The target is the flagellar protein FlgN from Desulfofundulus.

Target sequence: MQELIEELVSMLKEELAALEKMAAAAEKQNAALRKNSGDSLNEVTKELEFLARQMEELKAARTRVQECAGRACGLSPGAPLAELVVALPPVPGRQEAMNLVADLRGKARELAEQVRLNNLLAQNALRFCERLLRAVAPAPAKTYLPDGAMNKGGNGPSFVDKSV

Starting nanobody binder, numbered sequentially along the chain: QVKLQESGGGLVQPGGSLRLSCASSVPIRKLVDVGWYRQAPGKQRELVAGIFKDGIINYADSVKGRFTISRDDAKNTVFLQMNSLTTEDTAVYYCNADLLRPHRIYDYWGQGTQVTVSS

A model of the two together, with the target as the first chain:
């Protein structure tokens, strides 16, 4: 049991560190969006994708240790992490695990809010570009062809999506 | 890496007994837990019993009082004594072990042994 709790604490610390890296990258993403810097946006988006994959691997590994500890505590399969840390025996590491779970939840909420803001900025920029493209795009010619060959088959109508 | 070999399965009448063995290629004191799972045809694999390095034991509710898990560190073997068997206990029984490493836990499975309880 003590060995499992020590490893759980170690893994939770690694998850928290990865969340901190993701938060830092999300701040860089915000800055790239505010500066309209496409190269910086590309770089930080790739960094976030890499960190997200790392986070999924960390969570999968921690989930396996969590399930093992849960069995030792008599918990049902799939018991939440918050339930597990409360069910731990009163041994060294229990309080630290409880604190880490709280910190992870807080940091995850902060990151989710930052990502939502970044997505809003990106969507507003995309909508502005779409309006600008409609304003400068040539209208589809009503006479796509000389009079004798009018419109037999999609001659180059505007393909801005008209299904609205 | 860790190899697990089950033995002791077979055909038995209702009310009878069987003893399953799981031999490990590594000292079982190095494994964080060793357990038995079973899978009946068309059903999901379920935990039957587990024994932890520190002596903690758990049982599925369906086998409590009938089944006993034990370990012999000198033989690198974990046993499942199954008493008062019913047709509901018919399944393939698998040995499973967990090995804890820094930042990883690895699970290993035996190939399984058939237990059939029928009249």

Every structure and binding outcome here comes from computational prediction rather than measurement.

Problem: Our template, the best design so far, is initially the starting nanobody. Its Asp54 hydrogen-bonds to the backbone of target Met1, and its Leu100 rests against target Glu3, Leu4 and Glu7. Would Asp54 to Ile with Leu100 to Tyr be a predicted gain or loss for binding?

Solution: A large loss, with no reliable pose. Isoleucine cannot make that side-chain hydrogen bond and tyrosine may be too bulky, so either could be responsible.

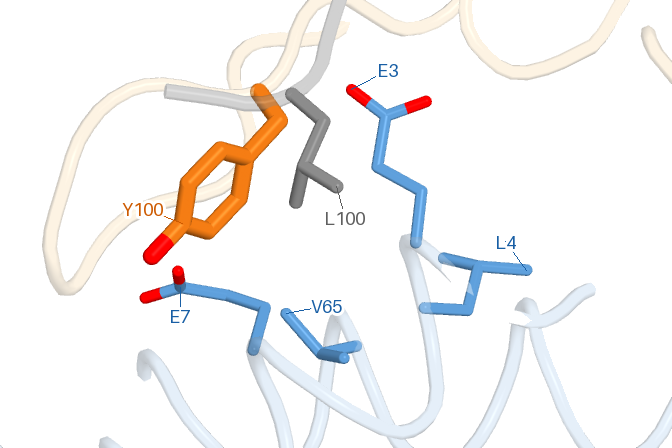
Leu100 to Tyr, overlaid on the template pose near target Glu3, Leu4 and Glu7, with the old side chain gray, the new one orange and target residues blue. Each close-up shows one of several predicted models, with close polar atoms joined by dashes; the discussion ignores those that don't recur across predictions.

Problem: Binder Ile105, in CDR3, packs against target Arg64, Val65 and Cys68. How does a candidate with Ile105 to Trp fare against the template?

Solution: Much worse in prediction, and its placement is uncertain. The indole probably needs more room than this helical surface offers.

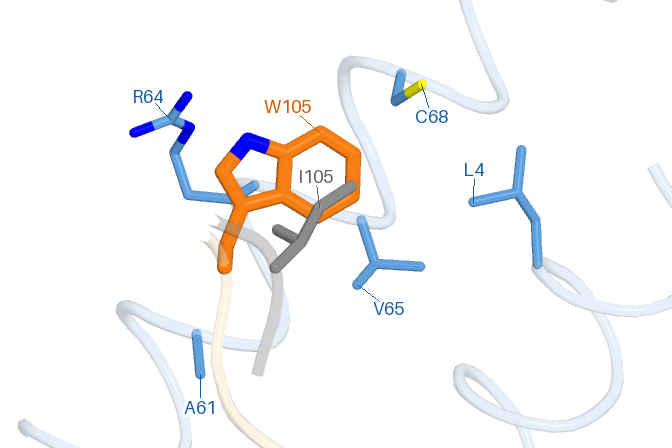
Ile105 to Trp beside target Arg64, Val65 and Cys68.

Problem: In the binder's CDR1, Val32 touches target Leu4 and Asp33 forms a salt bridge with target Arg71. In CDR3, Pro102 grazes target Glu7, and Arg104 grazes Glu7, Met11 and Ala61. Do Val32 to Pro, Asp33 to His, Pro102 to Ile and Arg104 to Pro together damage the interface?

Solution: Yes, predicted binding suffers badly, leaving no dependable pose. An acid facing Arg71 is gone, and adding and removing prolines may reshape both loops.

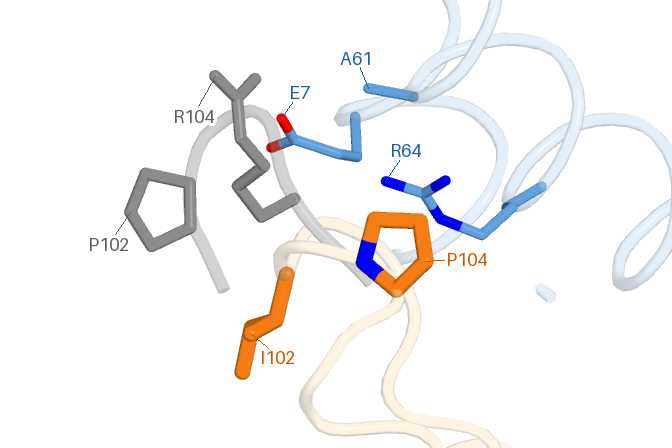
Arg104 to Pro and Pro102 to Ile, overlaid on the template pose near target Glu7, Ala61 and Arg64.

Problem: Take the binder residues facing target Arg71, Met1, Leu4 and Val65, respectively. Do Asp33 to Gln, Asp54 to Gln, Leu100 to Arg and Ile105 to Leu reduce the binder's hold?

Solution: Yes, the predicted hold is greatly reduced, with no settled pose. Losing the charge at 33 or burying one at 100 could explain it, but the replacements cannot be judged separately.

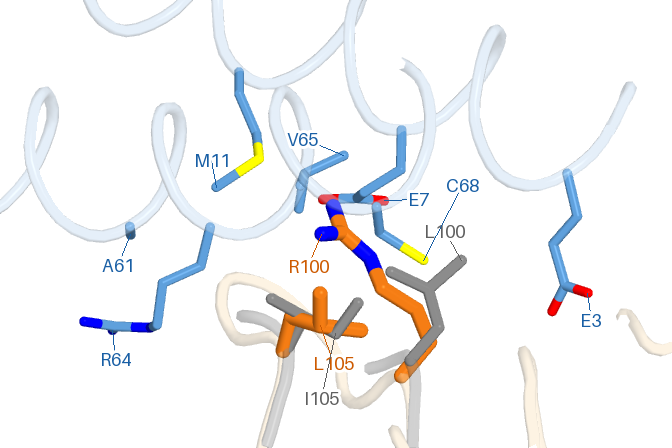
Leu100 to Arg and Ile105 to Leu, overlaid on the template pose near target Glu3, Glu7, Arg64 and Val65.

Problem: Binder Leu100 lies against target Glu3, Leu4 and Glu7. Is Leu100 to Gly alone an upgrade?

Solution: No, a steep predicted downgrade, without a trustworthy pose. Glycine has no side chain, which suggests that leucine's nonpolar packing matters here.

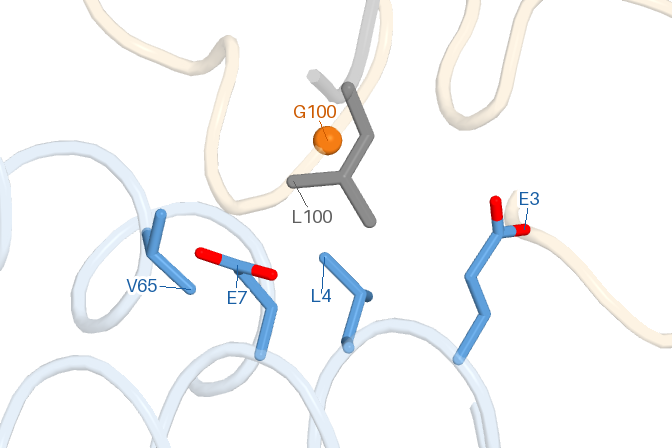
Leu100 to Gly, overlaid on the template pose near target Glu3, Leu4 and Glu7.

Problem: Binder Lys53 pairs with target Glu3, and binder Ile56 touches target Met1 and Ala72. We combine Lys53 to Arg and Ile56 to Leu with Asp33 to Phe, opposite Arg71, and Leu100 to Arg, opposite Leu4. True or false: this candidate binds less tightly than the template.

Solution: True, far less tightly by prediction, and no convincing complex emerges. The first two replacements are conservative, so suspicion falls on the lost acid and lost leucine.

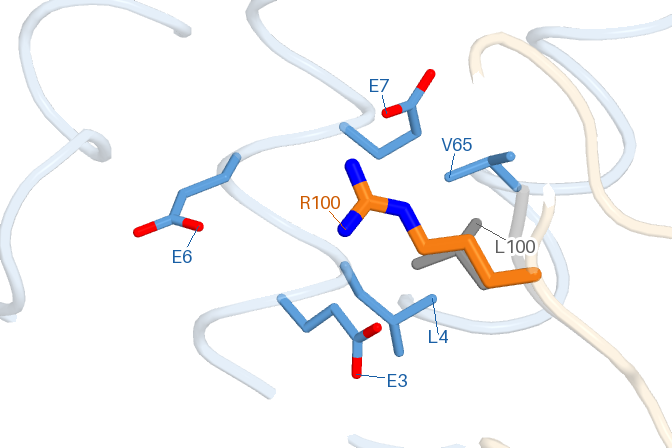
Leu100 to Arg, overlaid on the template pose near target Glu3, Leu4 and Glu7.

Problem: Would Leu100 to Phe, at the binder's contact with target Glu3, Leu4 and Glu7, be a gain or a loss?

Solution: A large predicted loss, with the pose in doubt. Both residues are hydrophobic, so size and shape probably matter too: a flat ring cannot fit like a branched chain.

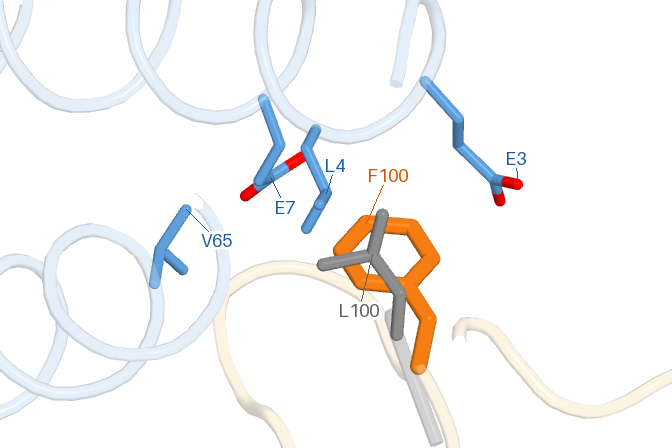
Leu100 to Phe beside target Glu3, Leu4 and Glu7.

Problem: Binder Leu100 and Ile105 cover the target helices around Leu4 and Val65, respectively. How does Leu100 to Tyr with Ile105 to Leu fare?

Solution: Far worse, according to the prediction, which yields no firm pose. Tyrosine is the likelier cause, since the similar phenylalanine was costly alone.

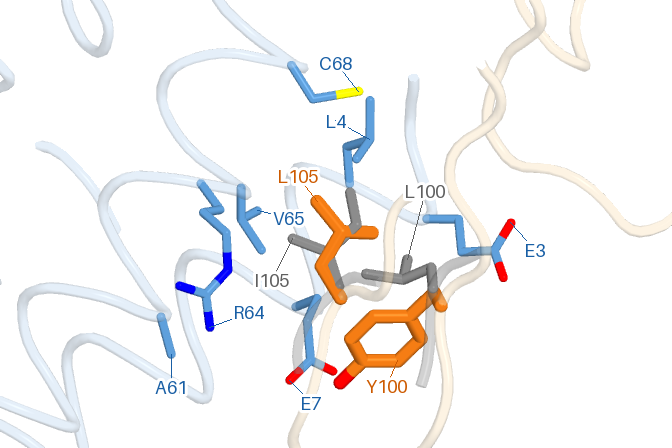
Leu100 to Tyr and Ile105 to Leu, overlaid on the template pose near target Leu4, Glu7, Val65 and Cys68.

Problem: Binder Asp33 pairs with target Arg71, while binder Ile105 meets target Arg64, Val65 and Cys68. Does Asp33 to Ser with Ile105 to Met damage the interface?

Solution: Yes, binding is expected to suffer severely, and docking is unreliable. Serine cannot form the salt bridge, and unbranched methionine may pack less snugly.

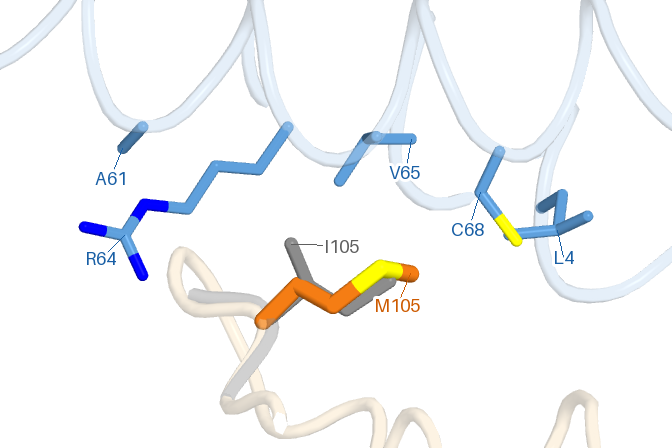
Ile105 to Met beside target Arg64, Val65 and Cys68.

Problem: In the binder's CDR1, Arg29 has no stable target contact, and Asp33 pairs with target Arg71. Does Arg29 to Ser with Asp33 to Glu loosen the hold?

Solution: No, the predicted hold becomes firmer, and this candidate becomes the template. Glu33 keeps the salt bridge and also packs against Arg71, plausibly thanks to its extra methylene. Ser29 stays clear of the target, though it may contribute indirectly.

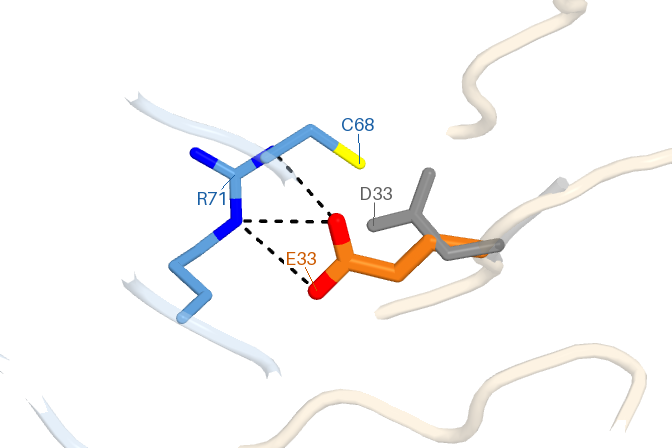
Asp33 to Glu beside target Cys68 and Arg71.

Problem: Binder Phe52, in CDR2, sits against target Leu4, Cys68, Arg71 and Ala72, and binder Asp98, in CDR3, also forms a salt bridge with Arg71. Is Phe52 to Glu with Asp98 to Leu an upgrade?

Solution: No, a major predicted downgrade, with no credible pose. A charge replaces a ring on a largely nonpolar patch while a salt bridge disappears, and either might hurt.

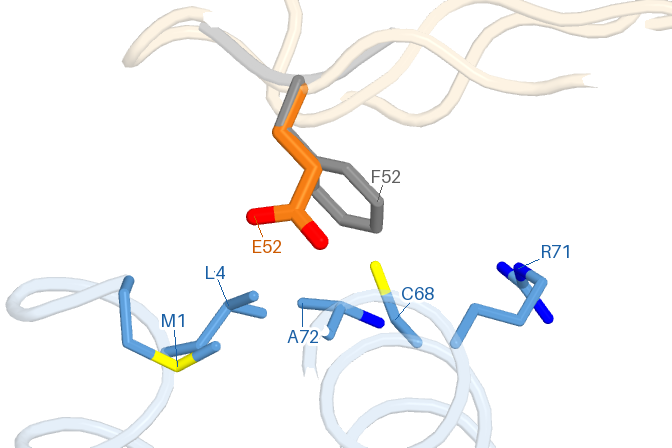
Phe52 to Glu, overlaid on the template pose near target Leu4, Cys68, Arg71 and Ala72.

Problem: Binder His103 hydrogen-bonds to target Glu14, packs against it and makes a backbone hydrogen bond with target Glu7, which binder Arg104 brushes. We combine His103 to Arg and Arg104 to Ser with Glu33 to Trp, opposite Arg71, and Ile105 to Leu, opposite Arg64, Val65 and Cys68. True or false: binding weakens.

Solution: True, predicted binding weakens greatly. Arg103 gains a salt bridge with Glu14, and Ser104 skims target Met11. However, Trp33 merely leans on Arg71, Leu105 misses Arg64, and binder Ile56 leaves target Ala72. The new charge pair apparently cannot offset these losses, including the one at Arg71.

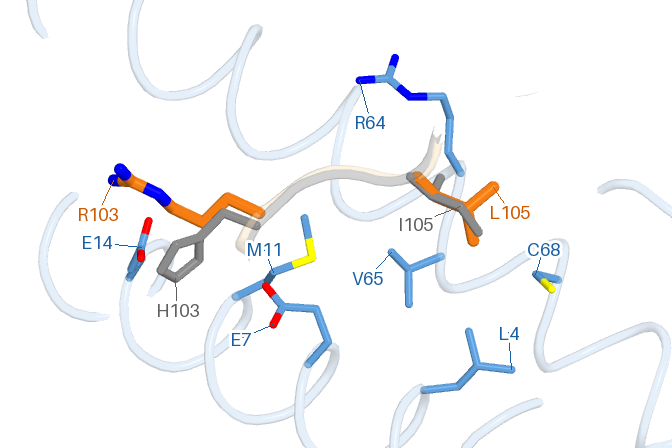
His103 to Arg and Ile105 to Leu near target Glu7, Glu14, Val65 and Cys68.

Problem: Binder Phe52 covers target Leu4, Cys68, Arg71 and Ala72, and binder Leu100 meets target Glu3, Leu4 and Glu7. Would Phe52 to His with Leu100 to Trp be a gain or a loss?

Solution: A heavy predicted loss, with the pose unresolved. Histidine is more polar than phenylalanine, and tryptophan is larger than the rings already tried at 100.

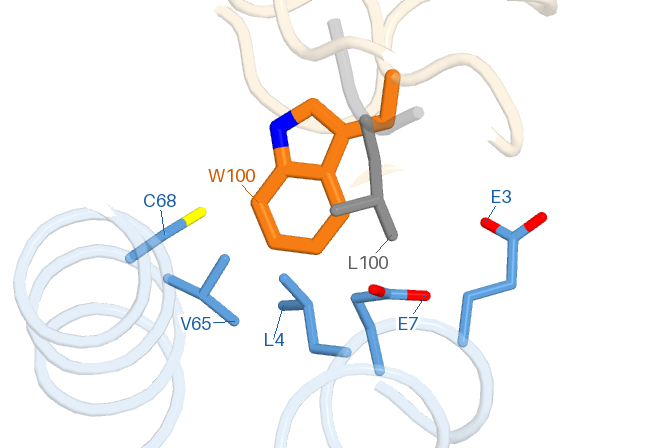
Leu100 to Trp, overlaid on the template pose near target Glu3, Leu4 and Glu7.

Problem: Binder His103 engages target Glu14 and Glu7. How does His103 to Gly fare against the template?

Solution: It fares better in prediction and becomes the template. The backbone hydrogen bond with Glu7 survives, while the Glu14 contacts vanish and binder Ile56 leaves target Met1. The contacts do not explain the gain; perhaps glycine lets CDR3 settle with less strain.

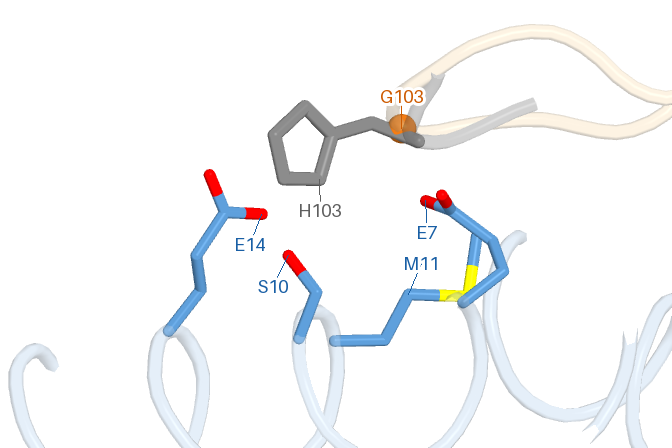
His103 to Gly near target Glu7, Met11 and Glu14.

Problem: Binder Arg104 only skims target Glu7 and Met11. Does Arg104 to Val damage the interface?

Solution: No, predicted binding holds about level, and the template stays. Val104 makes the same glancing contacts, and binder Phe52 picks up packing against target Leu4. Position 104 seems peripheral.

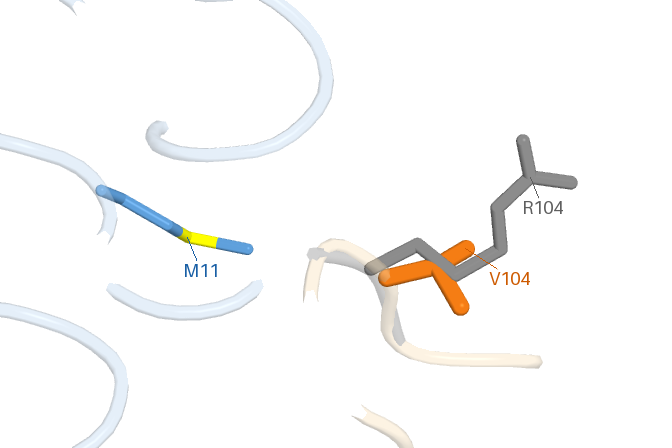
Arg104 to Val beside target Met11.

Problem: In this template, binder Leu100 still meets target Glu3, Leu4 and Glu7. Does Leu100 to Phe reduce the hold now?

Solution: Yes, the predicted hold drops sharply, and no clear pose remains. The intervening replacements have apparently made no room for a ring.

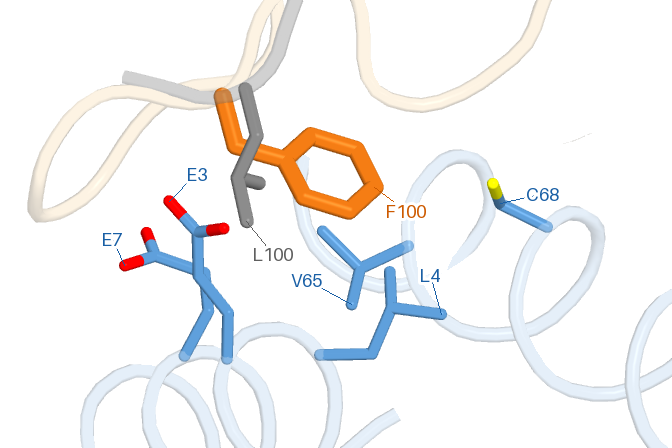
Leu100 to Phe near target Glu3, Leu4, Glu7 and Val65.

Problem: Binder Asp54 bonds to the target's Met1 backbone, Ile57 makes no lasting contact, Asp98 pairs with target Arg71, and Ile105 covers target Arg64, Val65 and Cys68. Is the combination of Asp54 to Glu, Ile57 to Thr, Asp98 to Leu and Ile105 to Leu an upgrade?

Solution: Yes, a predicted upgrade, and our new template. Glu54 keeps the hydrogen bond and adds packing on Met1, Thr57 stays off the target, Leu98 packs on Cys68, and Leu105 keeps isoleucine's partners. Binder Val32 leaves Leu4, and binder Glu33 stops packing on Arg71 but retains its salt bridge. That remaining bridge may free position 98 for nonpolar packing, though no single replacement can take the credit.

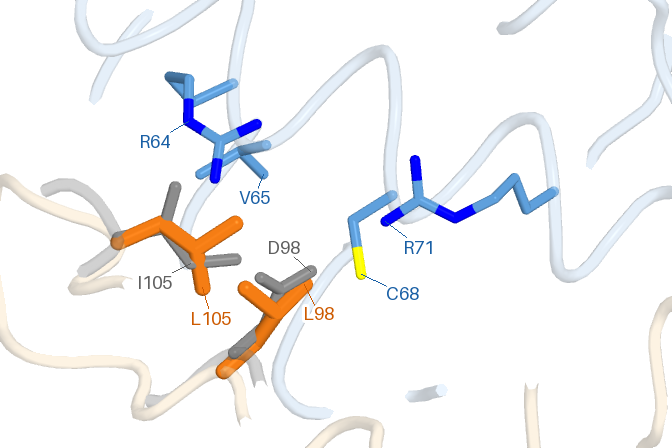
Ile105 to Leu and Asp98 to Leu near target Arg64, Val65, Cys68 and Arg71.

Problem: Binder Gly103 makes a backbone hydrogen bond with target Glu7, and binder Asp107 forms a salt bridge with target Arg64. True or false: Gly103 to Glu with Asp107 to Gly binds less tightly than the template.

Solution: True, much less tightly in prediction. Glu103 keeps the backbone bond but sits near target Glu7 and Glu14. Gly107 abandons Arg64, and binder Arg104 now lies close to that like charge. Repulsion and the lost bridge probably outweigh binder Val32's return to target Leu4.

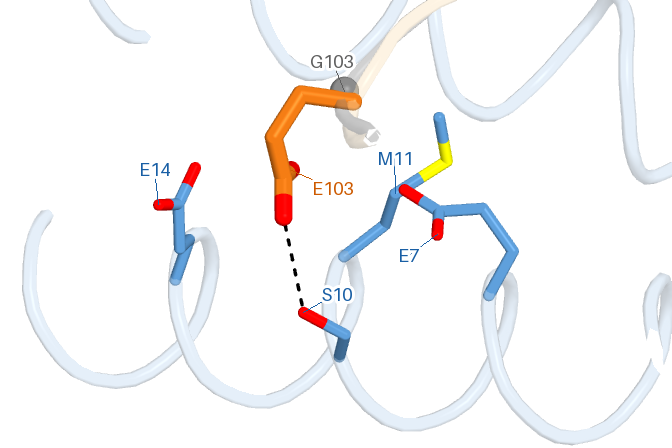
Gly103 to Glu near target Glu7 and Glu14.

The best design overall carries Arg29 to Ser, Asp33 to Glu, Asp54 to Glu, Ile57 to Thr, Asp98 to Leu, His103 to Gly and Ile105 to Leu. It is predicted to bind far better than the start, with a confidently modelled interface.

Final sequence: QVKLQESGGGLVQPGGSLRLSCASSVPISKLVEVGWYRQAPGKQRELVAGIFKEGITNYADSVKGRFTISRDDAKNTVFLQMNSLTTEDTAVYYCNALLLRPGRLYDYWGQGTQVTVSS

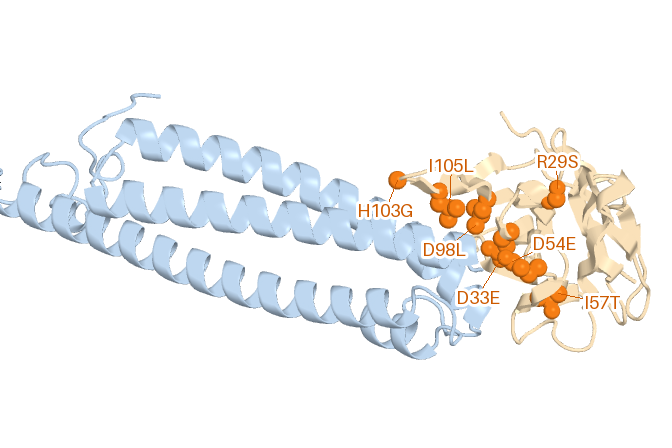
The final complex, with the target pale blue, the binder pale orange and side chains that differ from the start as orange spheres.

What does FlgN want from a binder? The predictions favor well-fitted nonpolar side chains against its helices: Phe52 on target Leu4, Cys68, Arg71 and Ala72, Ile56 on Ala72, Leu98 on Cys68, Leu100 on Glu3, Leu4 and Glu7, and leucine or isoleucine at 105 on Arg64, Val65 and Cys68.

Around these, they favor complementary charges, with binder Glu33 facing target Arg71, Lys53 facing Glu3 and Asp107 facing Arg64. Binder Glu54 and Asn58 hydrogen-bond to the target backbone at Met1 and Arg71. Glycine suffices for the backbone bond at 103, and 104 accepts valine as well as arginine.

The predictions disfavor glycine or phenylalanine at 100 and tryptophan at 105. On the less direct evidence of combined replacements, they also argue against other rings or arginine at 100, polar residues at 52, losing the acid at 33 or 107, and placing an acid at 103 beside the target's glutamates.